The site on large ribosomal subunit protein uL24, from Archaea, posed a problem of mixed chemistry. Lysine and arginine lay among glutamate, histidines, threonines and nonpolar side chains, spread over strands, loops and a helix. An antibody Fv had to accommodate these charges while fitting the uneven surface between them.

Target: MKKTTSQQARKQRKWRANAPLHKRQKMVSAPLSEEIKKKYKRNALPVRKKDTVKIMRGNMRGHTGEVVRVDLKTLKIFVHGVTAKKADGKDKERPIDPSNVQIIELSEEDKKRREVLSRKLEAK

Starting Fv: VH: QVQLVQSGAEVKKPGASVKVSCKASGYTFTDSAIVWVRQAPGQGLEWMGDLMIDNGQKFYSENFKGRVTMTRDTSTSTVYMELSSLRSEDTAVYYCARDTDSYSGAAHWGQGTLVTVSS VL: DIQMTQSPSSLSASVGDRVTITCQASQDIGISLSWYQQKPGKAPKLLIYYTKKLADGVPSRFSGSGSGQDYTLTISSLQPEDFATYYCLQQFGQTRTFGQGTKLEIK

Here is the predicted structure of the unmutated complex.
Amino acid sequence: MKKTTSQQARKQRKWRANAPLHKRQKMVSAPLSEEIKKKYKRNALPVRKKDTVKIMRGNMRGHTGEVVRVDLKTLKIFVHGVTAKKADGKDKERPIDPSNVQIIELSEEDKKRREVLSRKLEAK
Amino acid sequence: QVQLVQSGAEVKKPGASVKVSCKASGYTFTDSAIVWVRQAPGQGLEWMGDLMIDNGQKFYSENFKGRVTMTRDTSTSTVYMELSSLRSEDTAVYYCARDTDSYSGAAHWGQGTLVTVSS
Amino acid sequence: DIQMTQSPSSLSASVGDRVTITCQASQDIGISLSWYQQKPGKAPKLLIYYTKKLADGVPSRFSGSGSGQDYTLTISSLQPEDFATYYCLQQFGQTRTFGQGTKLEIK
Repeated sequence: MKKTTSQQARKQRKWRANAPLHKRQKMVSAPLSEEIKKKYKRNALPVRKKDTVKIMRGNMRGHTGEVVRVDLKTLKIFVHGVTAKKADGKDKERPIDPSNVQIIELSEEDKKRREVLSRKLEAK
Repeated sequence: QVQLVQSGAEVKKPGASVKVSCKASGYTFTDSAIVWVRQAPGQGLEWMGDLMIDNGQKFYSENFKGRVTMTRDTSTSTVYMELSSLRSEDTAVYYCARDTDSYSGAAHWGQGTLVTVSS
Repeated sequence: DIQMTQSPSSLSASVGDRVTITCQASQDIGISLSWYQQKPGKAPKLLIYYTKKLADGVPSRFSGSGSGQDYTLTISSLQPEDFATYYCLQQFGQTRTFGQGTKLEIK
């Protein structure tokens, strides 16, 4: 049957929070730039720390920054230079939905991801 | 094959307004942003603002707040920049440019429009 | 707002020289830096975007590097057509700021 969370928002949030790690990583996927799509023959990837992304919507549209954190519990990402003012005037990290960004550069540090992508490209 | 063709030179008096047009061709007009940049004689480049063609969203330089208006006409593939309350220091060449790689850089530029503000 | 300090403001060099031009940002701008070339009476031409990526049709003697606040444009072997004014541009967040330019003259 369909997930019981479709009947209640609270049940759906609990189900997502308890999902296995690999499912939660898929939930933080973002579209790739055209350059990267052509290189790896894929449309999207899970966002990783140190990837470079561009904001595609809202008042920060066009901003490009490095991903400083991925929160798999809330399914949000945090991007360098994207903050909001607190009541005390200090800047706080602003969570961003991965669907609002585009990956424009993959982190060099994630060698396992690059190896997997290279293997899949050769199999094609 | 991408072209941005701007309207011709203008001479204006202080306090007037000027509206510069920029007609685009050779690409899908709605897929890009248009950037406006000016250059006073013998000076460097100065950013004025961005216009996102798909939804009309605008980002203006604070240096021109309240004096600049950017609009588009998708039926003619034309962008307009209007600068009001002109001063002598607004004498410059005004450029439009297309940001082609999802805001990665302005790869295509118009020929420039000289606007001269004098009494 | 983000300020861009470009140096030197001018320099003289000979064909074949290696030339380095630098830009310093007032804050960390990540990869959000591009380089433009402008010849007298012409519109600027994009050379480098995202700090180090070469724009289409730009010769490989041009390269860019840097991170954080410090960025460099390098011309590995200067050619006669490279005498121009060079500008860096930051586009971090919602603003863009040009450096004041570097005029490169033939010696």

Numbering is sequential along each chain, and residues not marked VH or VL belong to the target. All structures and binding changes were computed, and none was confirmed by measurement.

In the starting design, VH CDR-H2 gathered around Arg61 and CDR-H3 met Lys54. VL reached from Glu35 across Ile104 and Thr64 to His63 and His80. Each variant was built on the working design, the best so far, and compared with it.

## Variant 1

VH phenylalanine 59 to tyrosine, VL lysine 52 to tyrosine and VL phenylalanine 92 to tyrosine signalled a large loss of predicted affinity. No reliable pose emerged. VL Phe92 had packed against His63, His80 and Gly81, where an added hydroxyl might fit poorly; the other two residues had only grazed the target.

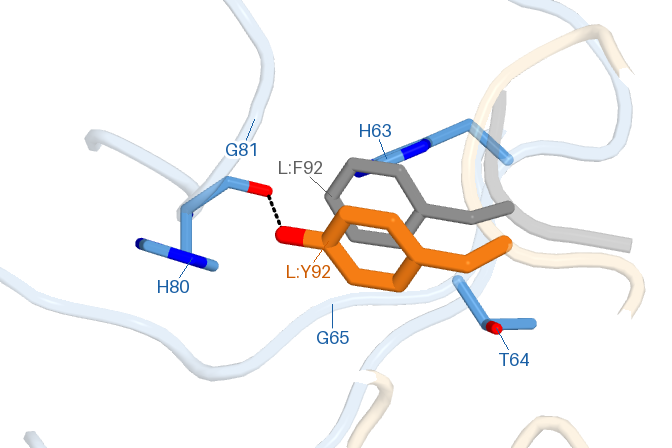
VL phenylalanine 92 to tyrosine near His63, His80 and Gly81, with the old side chain gray, the new orange and target residues blue. The close-ups each come from a single predicted structure, whose polar contacts are dashed; the text goes by what most predictions agree on, which may be fewer bonds.

## Variant 2

In the calculations, VH aspartate 54 to tyrosine, VL phenylalanine 92 to histidine and VL glutamine 94 to tyrosine severely compromised binding. The pose was uncertain. Tyrosine could not reproduce the salt bridge from VH Asp54 to Arg61, and VL Gln94's hydrogen bonds to the Asn59 and Arg61 backbone were also at risk.

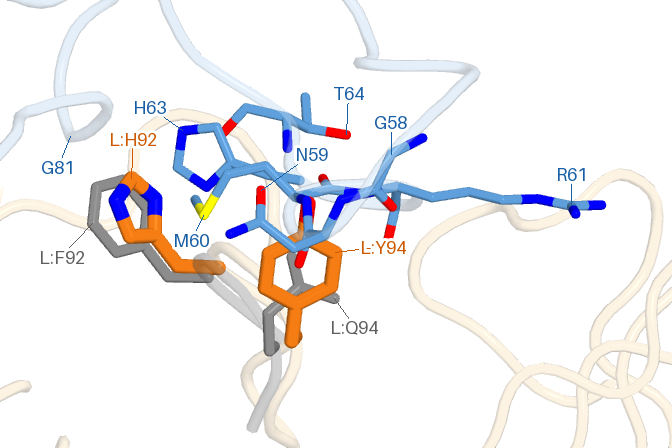
VL glutamine 94 to tyrosine and phenylalanine 92 to histidine near Asn59, Met60 and His63, overlaid on the earlier pose.

## Variant 3

VH aspartate 54 to glutamate, VL isoleucine 31 to leucine and VL lysine 52 to asparagine greatly weakened modelled binding. No dependable pose explained why. The first two preserved chemistry but altered shape, suggesting that reach toward Arg61, or VL Ile31's fit against Thr52, Thr64 and Ile104, mattered.

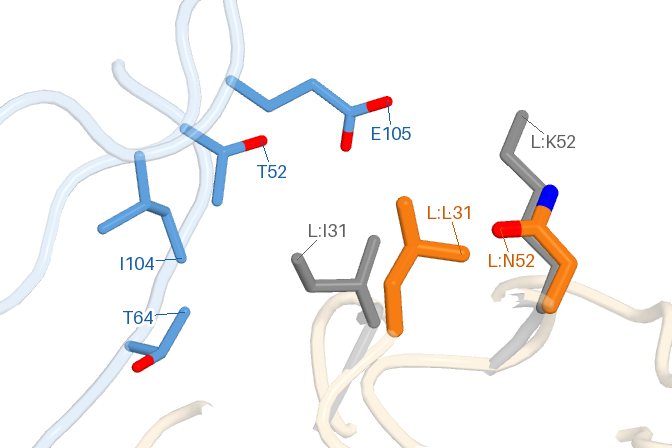
VL isoleucine 31 to leucine and lysine 52 to asparagine near Thr52, Ile104 and Glu105, overlaid on the earlier pose.

## Variant 4

Introducing VH asparagine 55 to aspartate, VH serine 104 to glycine, VL lysine 52 to tyrosine and VL glycine 93 to serine brought a steep predicted decline. The complex could not be placed confidently. VL Gly93 had hydrogen-bonded to His63 through its backbone, an arrangement that a side chain might disturb.

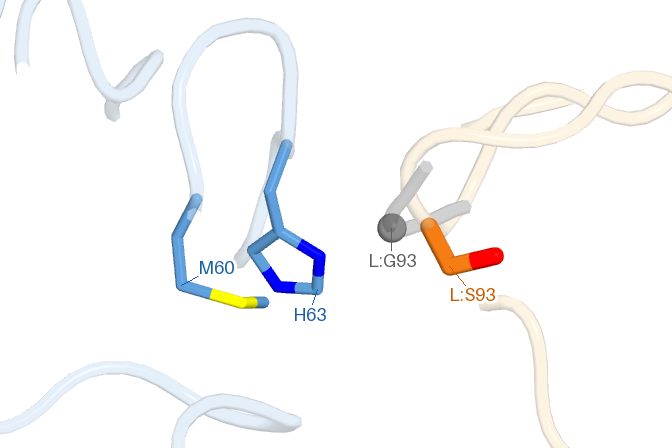
VL glycine 93 to serine beside Met60 and His63.

## Variant 5

VH methionine 52 to tyrosine, asparagine 55 to aspartate and serine 102 to threonine pointed to a gain in predicted affinity. This became the working design.

VH Tyr52 packed against Arg61 as methionine had, but offered a ring suited to the flat, cationic guanidinium group. VH Asp55 turned a hydrogen bond with that arginine into a salt bridge, and VH Phe59 now packed there too. VH Thr102 lost serine's backbone bond to Lys54, and VL Tyr50 also let go of that lysine, while VH Asp101 formed a salt bridge with it. Better enclosure of Arg61 was a plausible cause, though no substitution was isolated.

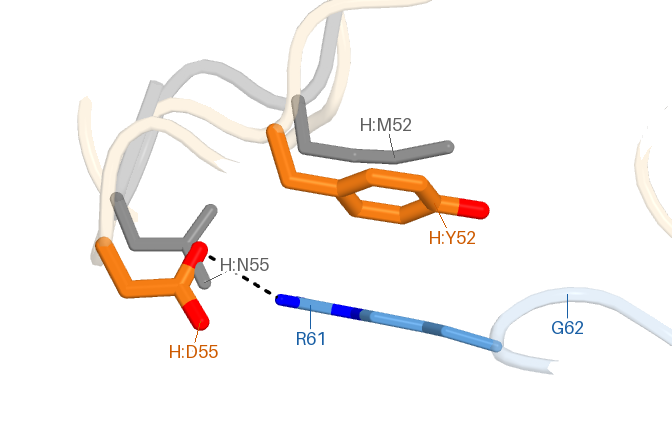
VH methionine 52 to tyrosine and asparagine 55 to aspartate beside Arg61 and Gly62.

## Variant 6

VH aspartate 54 to tyrosine, phenylalanine 59 to tryptophan and aspartate 101 to histidine appeared to impair computed binding severely. No credible pose remained. Carboxylates paired with Arg61 and Lys54 were removed together, and the larger ring may have crowded Asn59 and Arg61.

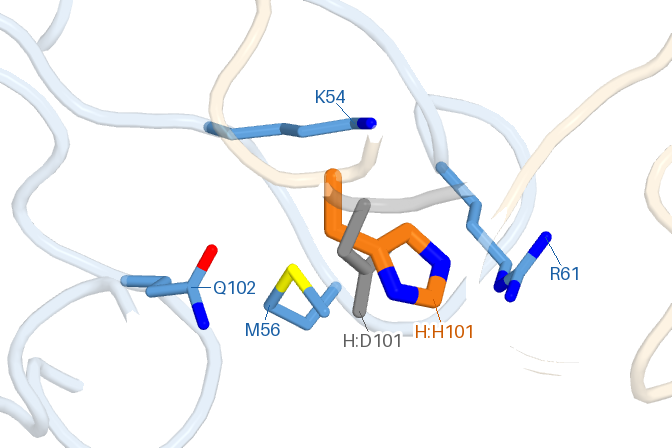
VH aspartate 101 to histidine near Lys54, Met56 and Arg61.

## Variant 7

VH tyrosine 52 to leucine, aspartate 55 to lysine and aspartate 101 to serine sharply weakened predicted binding. The geometry was unresolved. Arg61 lost an aromatic neighbour and probably faced a like charge in place of an opposite one, while Lys54 lost its acidic partner.

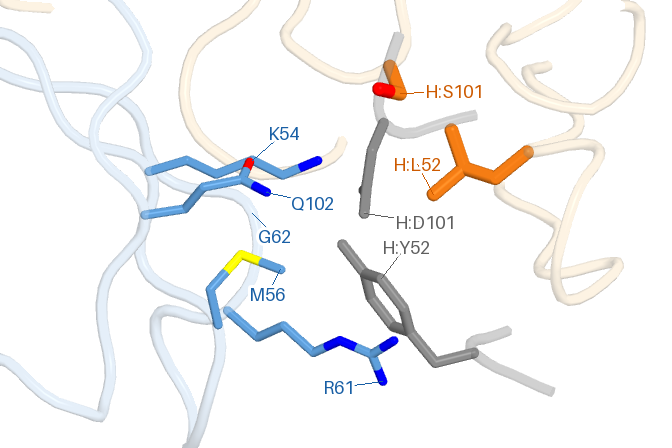
VH aspartate 101 to serine and tyrosine 52 to leucine near Lys54 and Arg61.

## Variant 8

With VH tyrosine 52 to phenylalanine, VL serine 32 to histidine and VL glutamine 94 to proline came a large computed decline. No pose was trustworthy. Proline could not supply VL Gln94's hydrogen bond to the Asn59 backbone and may have reshaped the loop, although the lost hydroxyl near Arg61 or added bulk near Thr64 could also have contributed.

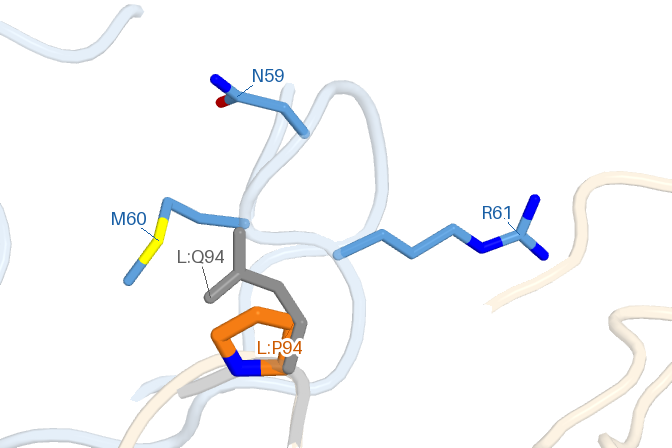
VL glutamine 94 to proline beside Asn59, Met60 and Arg61.

## Variant 9

VH tyrosine 52 to arginine, VH aspartate 55 to asparagine, VL isoleucine 31 to leucine and VL serine 32 to glutamate indicated a heavy loss of predicted affinity. The binding mode was unclear. Adding positive charge beside Arg61 while removing a negative one probably disfavoured association, and both VL changes altered the surface facing Thr64.

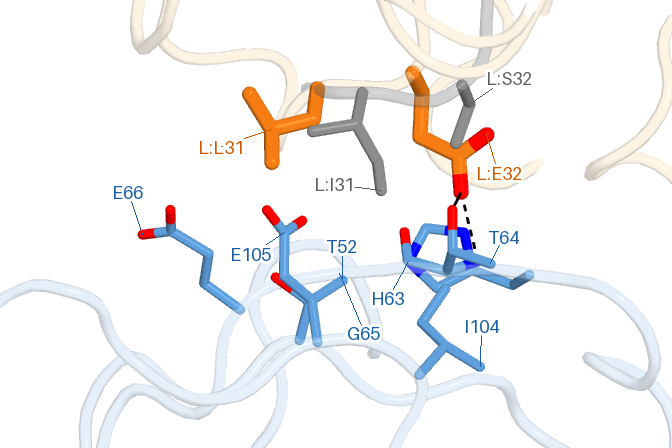
VL serine 32 to glutamate and isoleucine 31 to leucine near Thr52, Thr64 and Ile104.

## Variant 10

As modelled, VH tyrosine 52 to proline, VL aspartate 28 to serine and VL glycine 93 to alanine badly compromised binding. No convincing pose was found. Proline removed the ring against Arg61 and may have distorted CDR-H2, while the VL substitutions touched residues that had met His80 and His63.

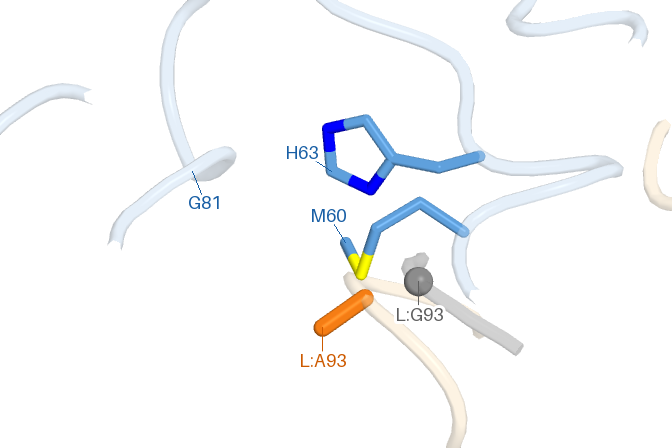
VL glycine 93 to alanine near Met60, His63 and Gly81.

## Variant 11

VH glutamine 57 to threonine, VH serine 104 to alanine, VL serine 32 to valine and VL tyrosine 50 to glutamine weakened predicted binding. The shorter VH Thr57 lost glutamine's bond to the Gly58 backbone and its packing on Arg61, from which VH Phe59 also withdrew. VL Gln50 exchanged aromatic packing on Thr64 and Ile104 for a hydrogen bond to the Ile104 backbone. Gains that included VL Val32 against Thr64 apparently did not compensate.

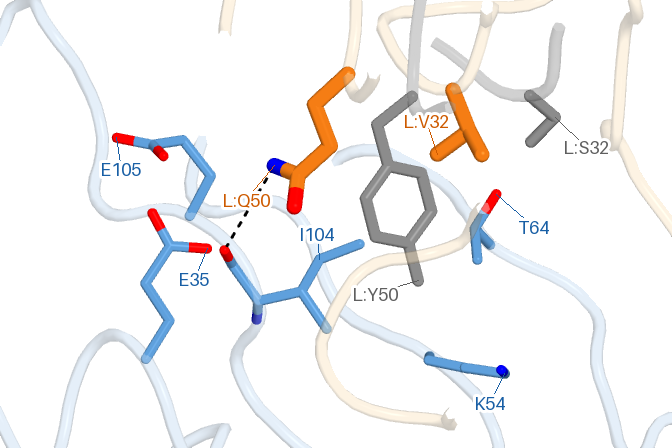
VL tyrosine 50 to glutamine and serine 32 to valine near Thr64 and Ile104.

## Variant 12

Introducing VH serine 104 to isoleucine, VL tyrosine 50 to methionine, VL phenylalanine 92 to aspartate and VL glycine 93 to aspartate produced a steep fall in expected binding. The pose could not be established. Two packing rings were gone, and adjacent carboxylates near His63 would probably have been costly to desolvate.

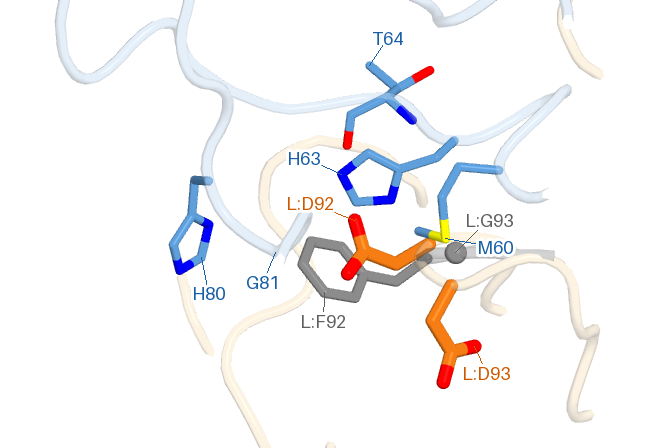
VL phenylalanine 92 and glycine 93, each to aspartate, near His63 and His80, overlaid on the earlier pose.

## Variant 13

VH tyrosine 52 to tryptophan, VL aspartate 28 to leucine, VL phenylalanine 92 to serine and VL glycine 93 to serine signalled a large predicted affinity loss. VH Trp52 and VL Leu28 maintained packing on Arg61 and His80, respectively. The backbone bond to His63 shifted from VL position 93 to 92, but the ring covering His63, His80 and Gly81 was gone, a likely cost. VH Asp101 also ceded Lys54 to VH Asp99 and lay near the like-charged Glu34.

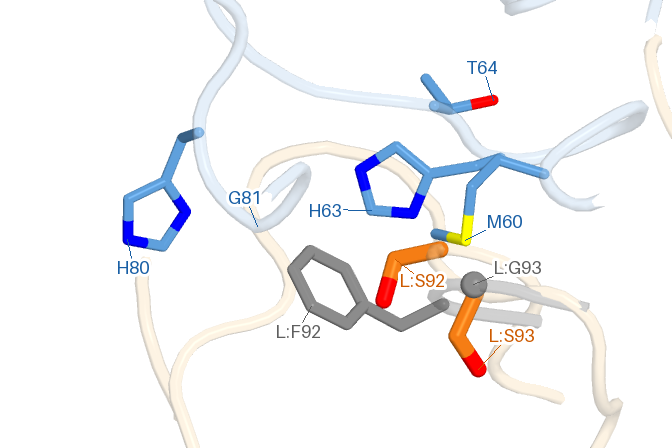
VL phenylalanine 92 and glycine 93, each to serine, near His63, His80 and Gly81.

## Variant 14

According to the calculations, VL serine 32 to isoleucine, phenylalanine 92 to leucine and glutamine 94 to asparagine reduced binding. VL Ile32 gained packing on Thr64, but VL Leu92 reached only His63. VL Asn94 kept the bond to the Asn59 backbone without packing on Asn59 or Met60, and VH Asp101 lost its salt bridge. The smaller side chains seemed to preserve chemistry while covering too little surface.

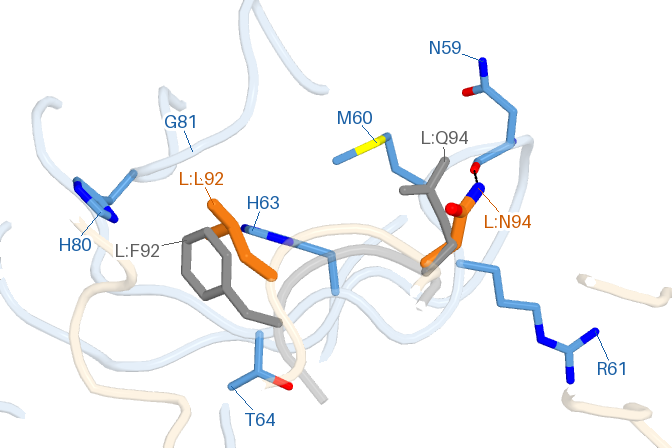
VL phenylalanine 92 to leucine and glutamine 94 to asparagine near Asn59, Met60, His63 and His80.

## Variant 15

VH aspartate 99 to glutamate, VH threonine 100 to valine, VH aspartate 101 to asparagine and VL lysine 53 to arginine strengthened predicted binding. This became the working design.

VL Arg53 retained the salt bridge to Glu35 and also bonded to the Ile104 backbone, as a guanidinium's several donors allow. VL Tyr49 gained a hydrogen bond to Glu35. VH Asn101 gave up the salt bridge to Lys54, but its backbone and that of VH Tyr103 bonded to the lysine, so that ion pair appeared dispensable. VH Glu99 made no lasting contact and VH Val100 only brushed Lys54; their contributions were unexplained.

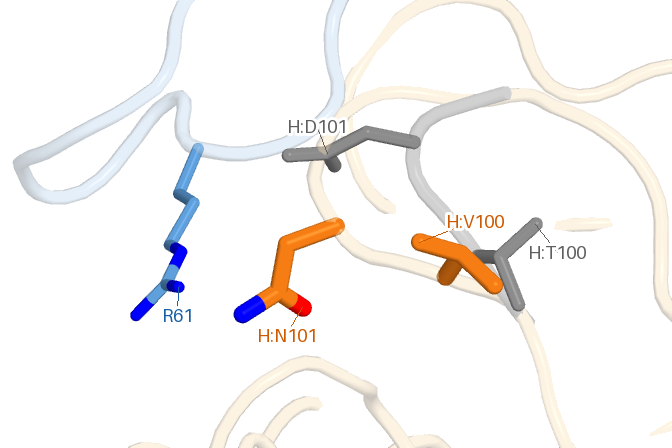
VH aspartate 101 to asparagine and threonine 100 to valine with Arg61, the earlier binder overlaid on the variant's pose.

## Variant 16

With VH asparagine 101 to tryptophan, VL isoleucine 31 to leucine, VL glutamine 91 to leucine and VL glutamine 94 to histidine, computed binding fell sharply. VH Trp101 traded the backbone bond to Lys54 for packing on Met56. VL Leu31 lost hold of Thr52 and Thr64, VL Leu91 remained peripheral, and VL His94 kept the Asn59 bond but left Met60. A new salt bridge from VH Glu99 to Lys54 apparently could not offset these losses.

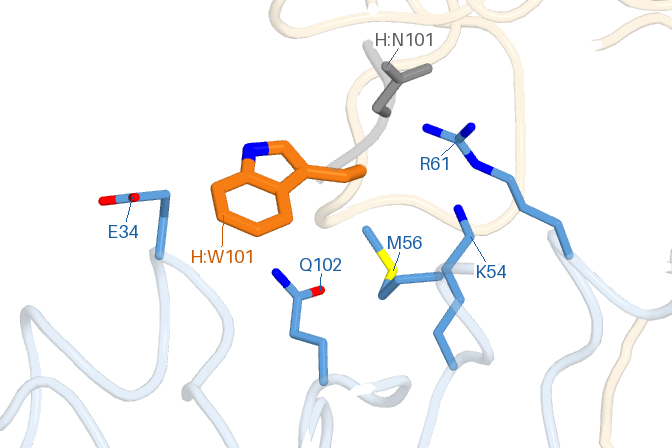
VH asparagine 101 to tryptophan near Lys54, Met56 and Arg61.

## What the site favoured

Variant 15 was the best design, with a confidently modelled interface and predicted binding far better than at the start. It carried VH Tyr52, Asp55, Glu99, Val100, Asn101 and Thr102, and VL Arg53.

Final Fv: VH: QVQLVQSGAEVKKPGASVKVSCKASGYTFTDSAIVWVRQAPGQGLEWMGDLYIDDGQKFYSENFKGRVTMTRDTSTSTVYMELSSLRSEDTAVYYCAREVNTYSGAAHWGQGTLVTVSS VL: DIQMTQSPSSLSASVGDRVTITCQASQDIGISLSWYQQKPGKAPKLLIYYTKRLADGVPSRFSGSGSGQDYTLTISSLQPEDFATYYCLQQFGQTRTFGQGTKLEIK

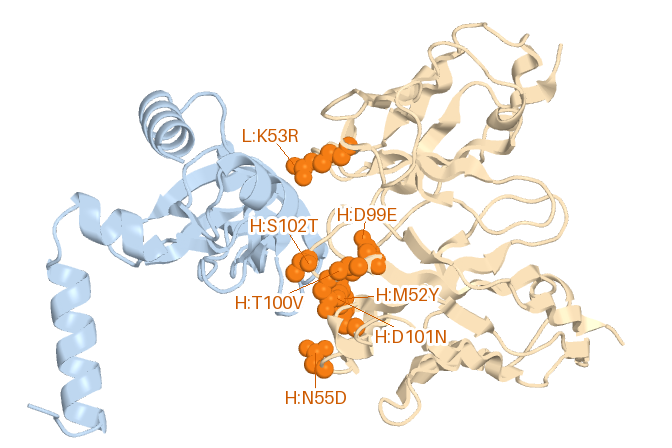
The final complex, with the target pale blue, the binder pale orange and side chains differing from the start as orange spheres.

Because substitutions came in groups, preferences at individual positions remained inferences. The predictions favoured surrounding Arg61 with carboxylates at VH 54 and 55, rings at VH 52 and 59, and a long polar glutamine at VH 57. Lys54 was well served by the backbone of VH 101 and 103, and Glu35 by VL Arg53 and Tyr49.

Elsewhere they favoured exact shape: branched VL Ile31 on Thr52 and Thr64, aromatic VL Tyr50 on Thr64 and Ile104, VL Phe92 across His63, His80 and Gly81, VL Gly93 beside His63, and VL Gln94 along Asn59 and Met60. They argued against positive charge near Arg61, proline in the contact loops, bulk at VH 101 or VL 32, and even conservative replacement of VL Ile31, Phe92, Gly93 or Gln94.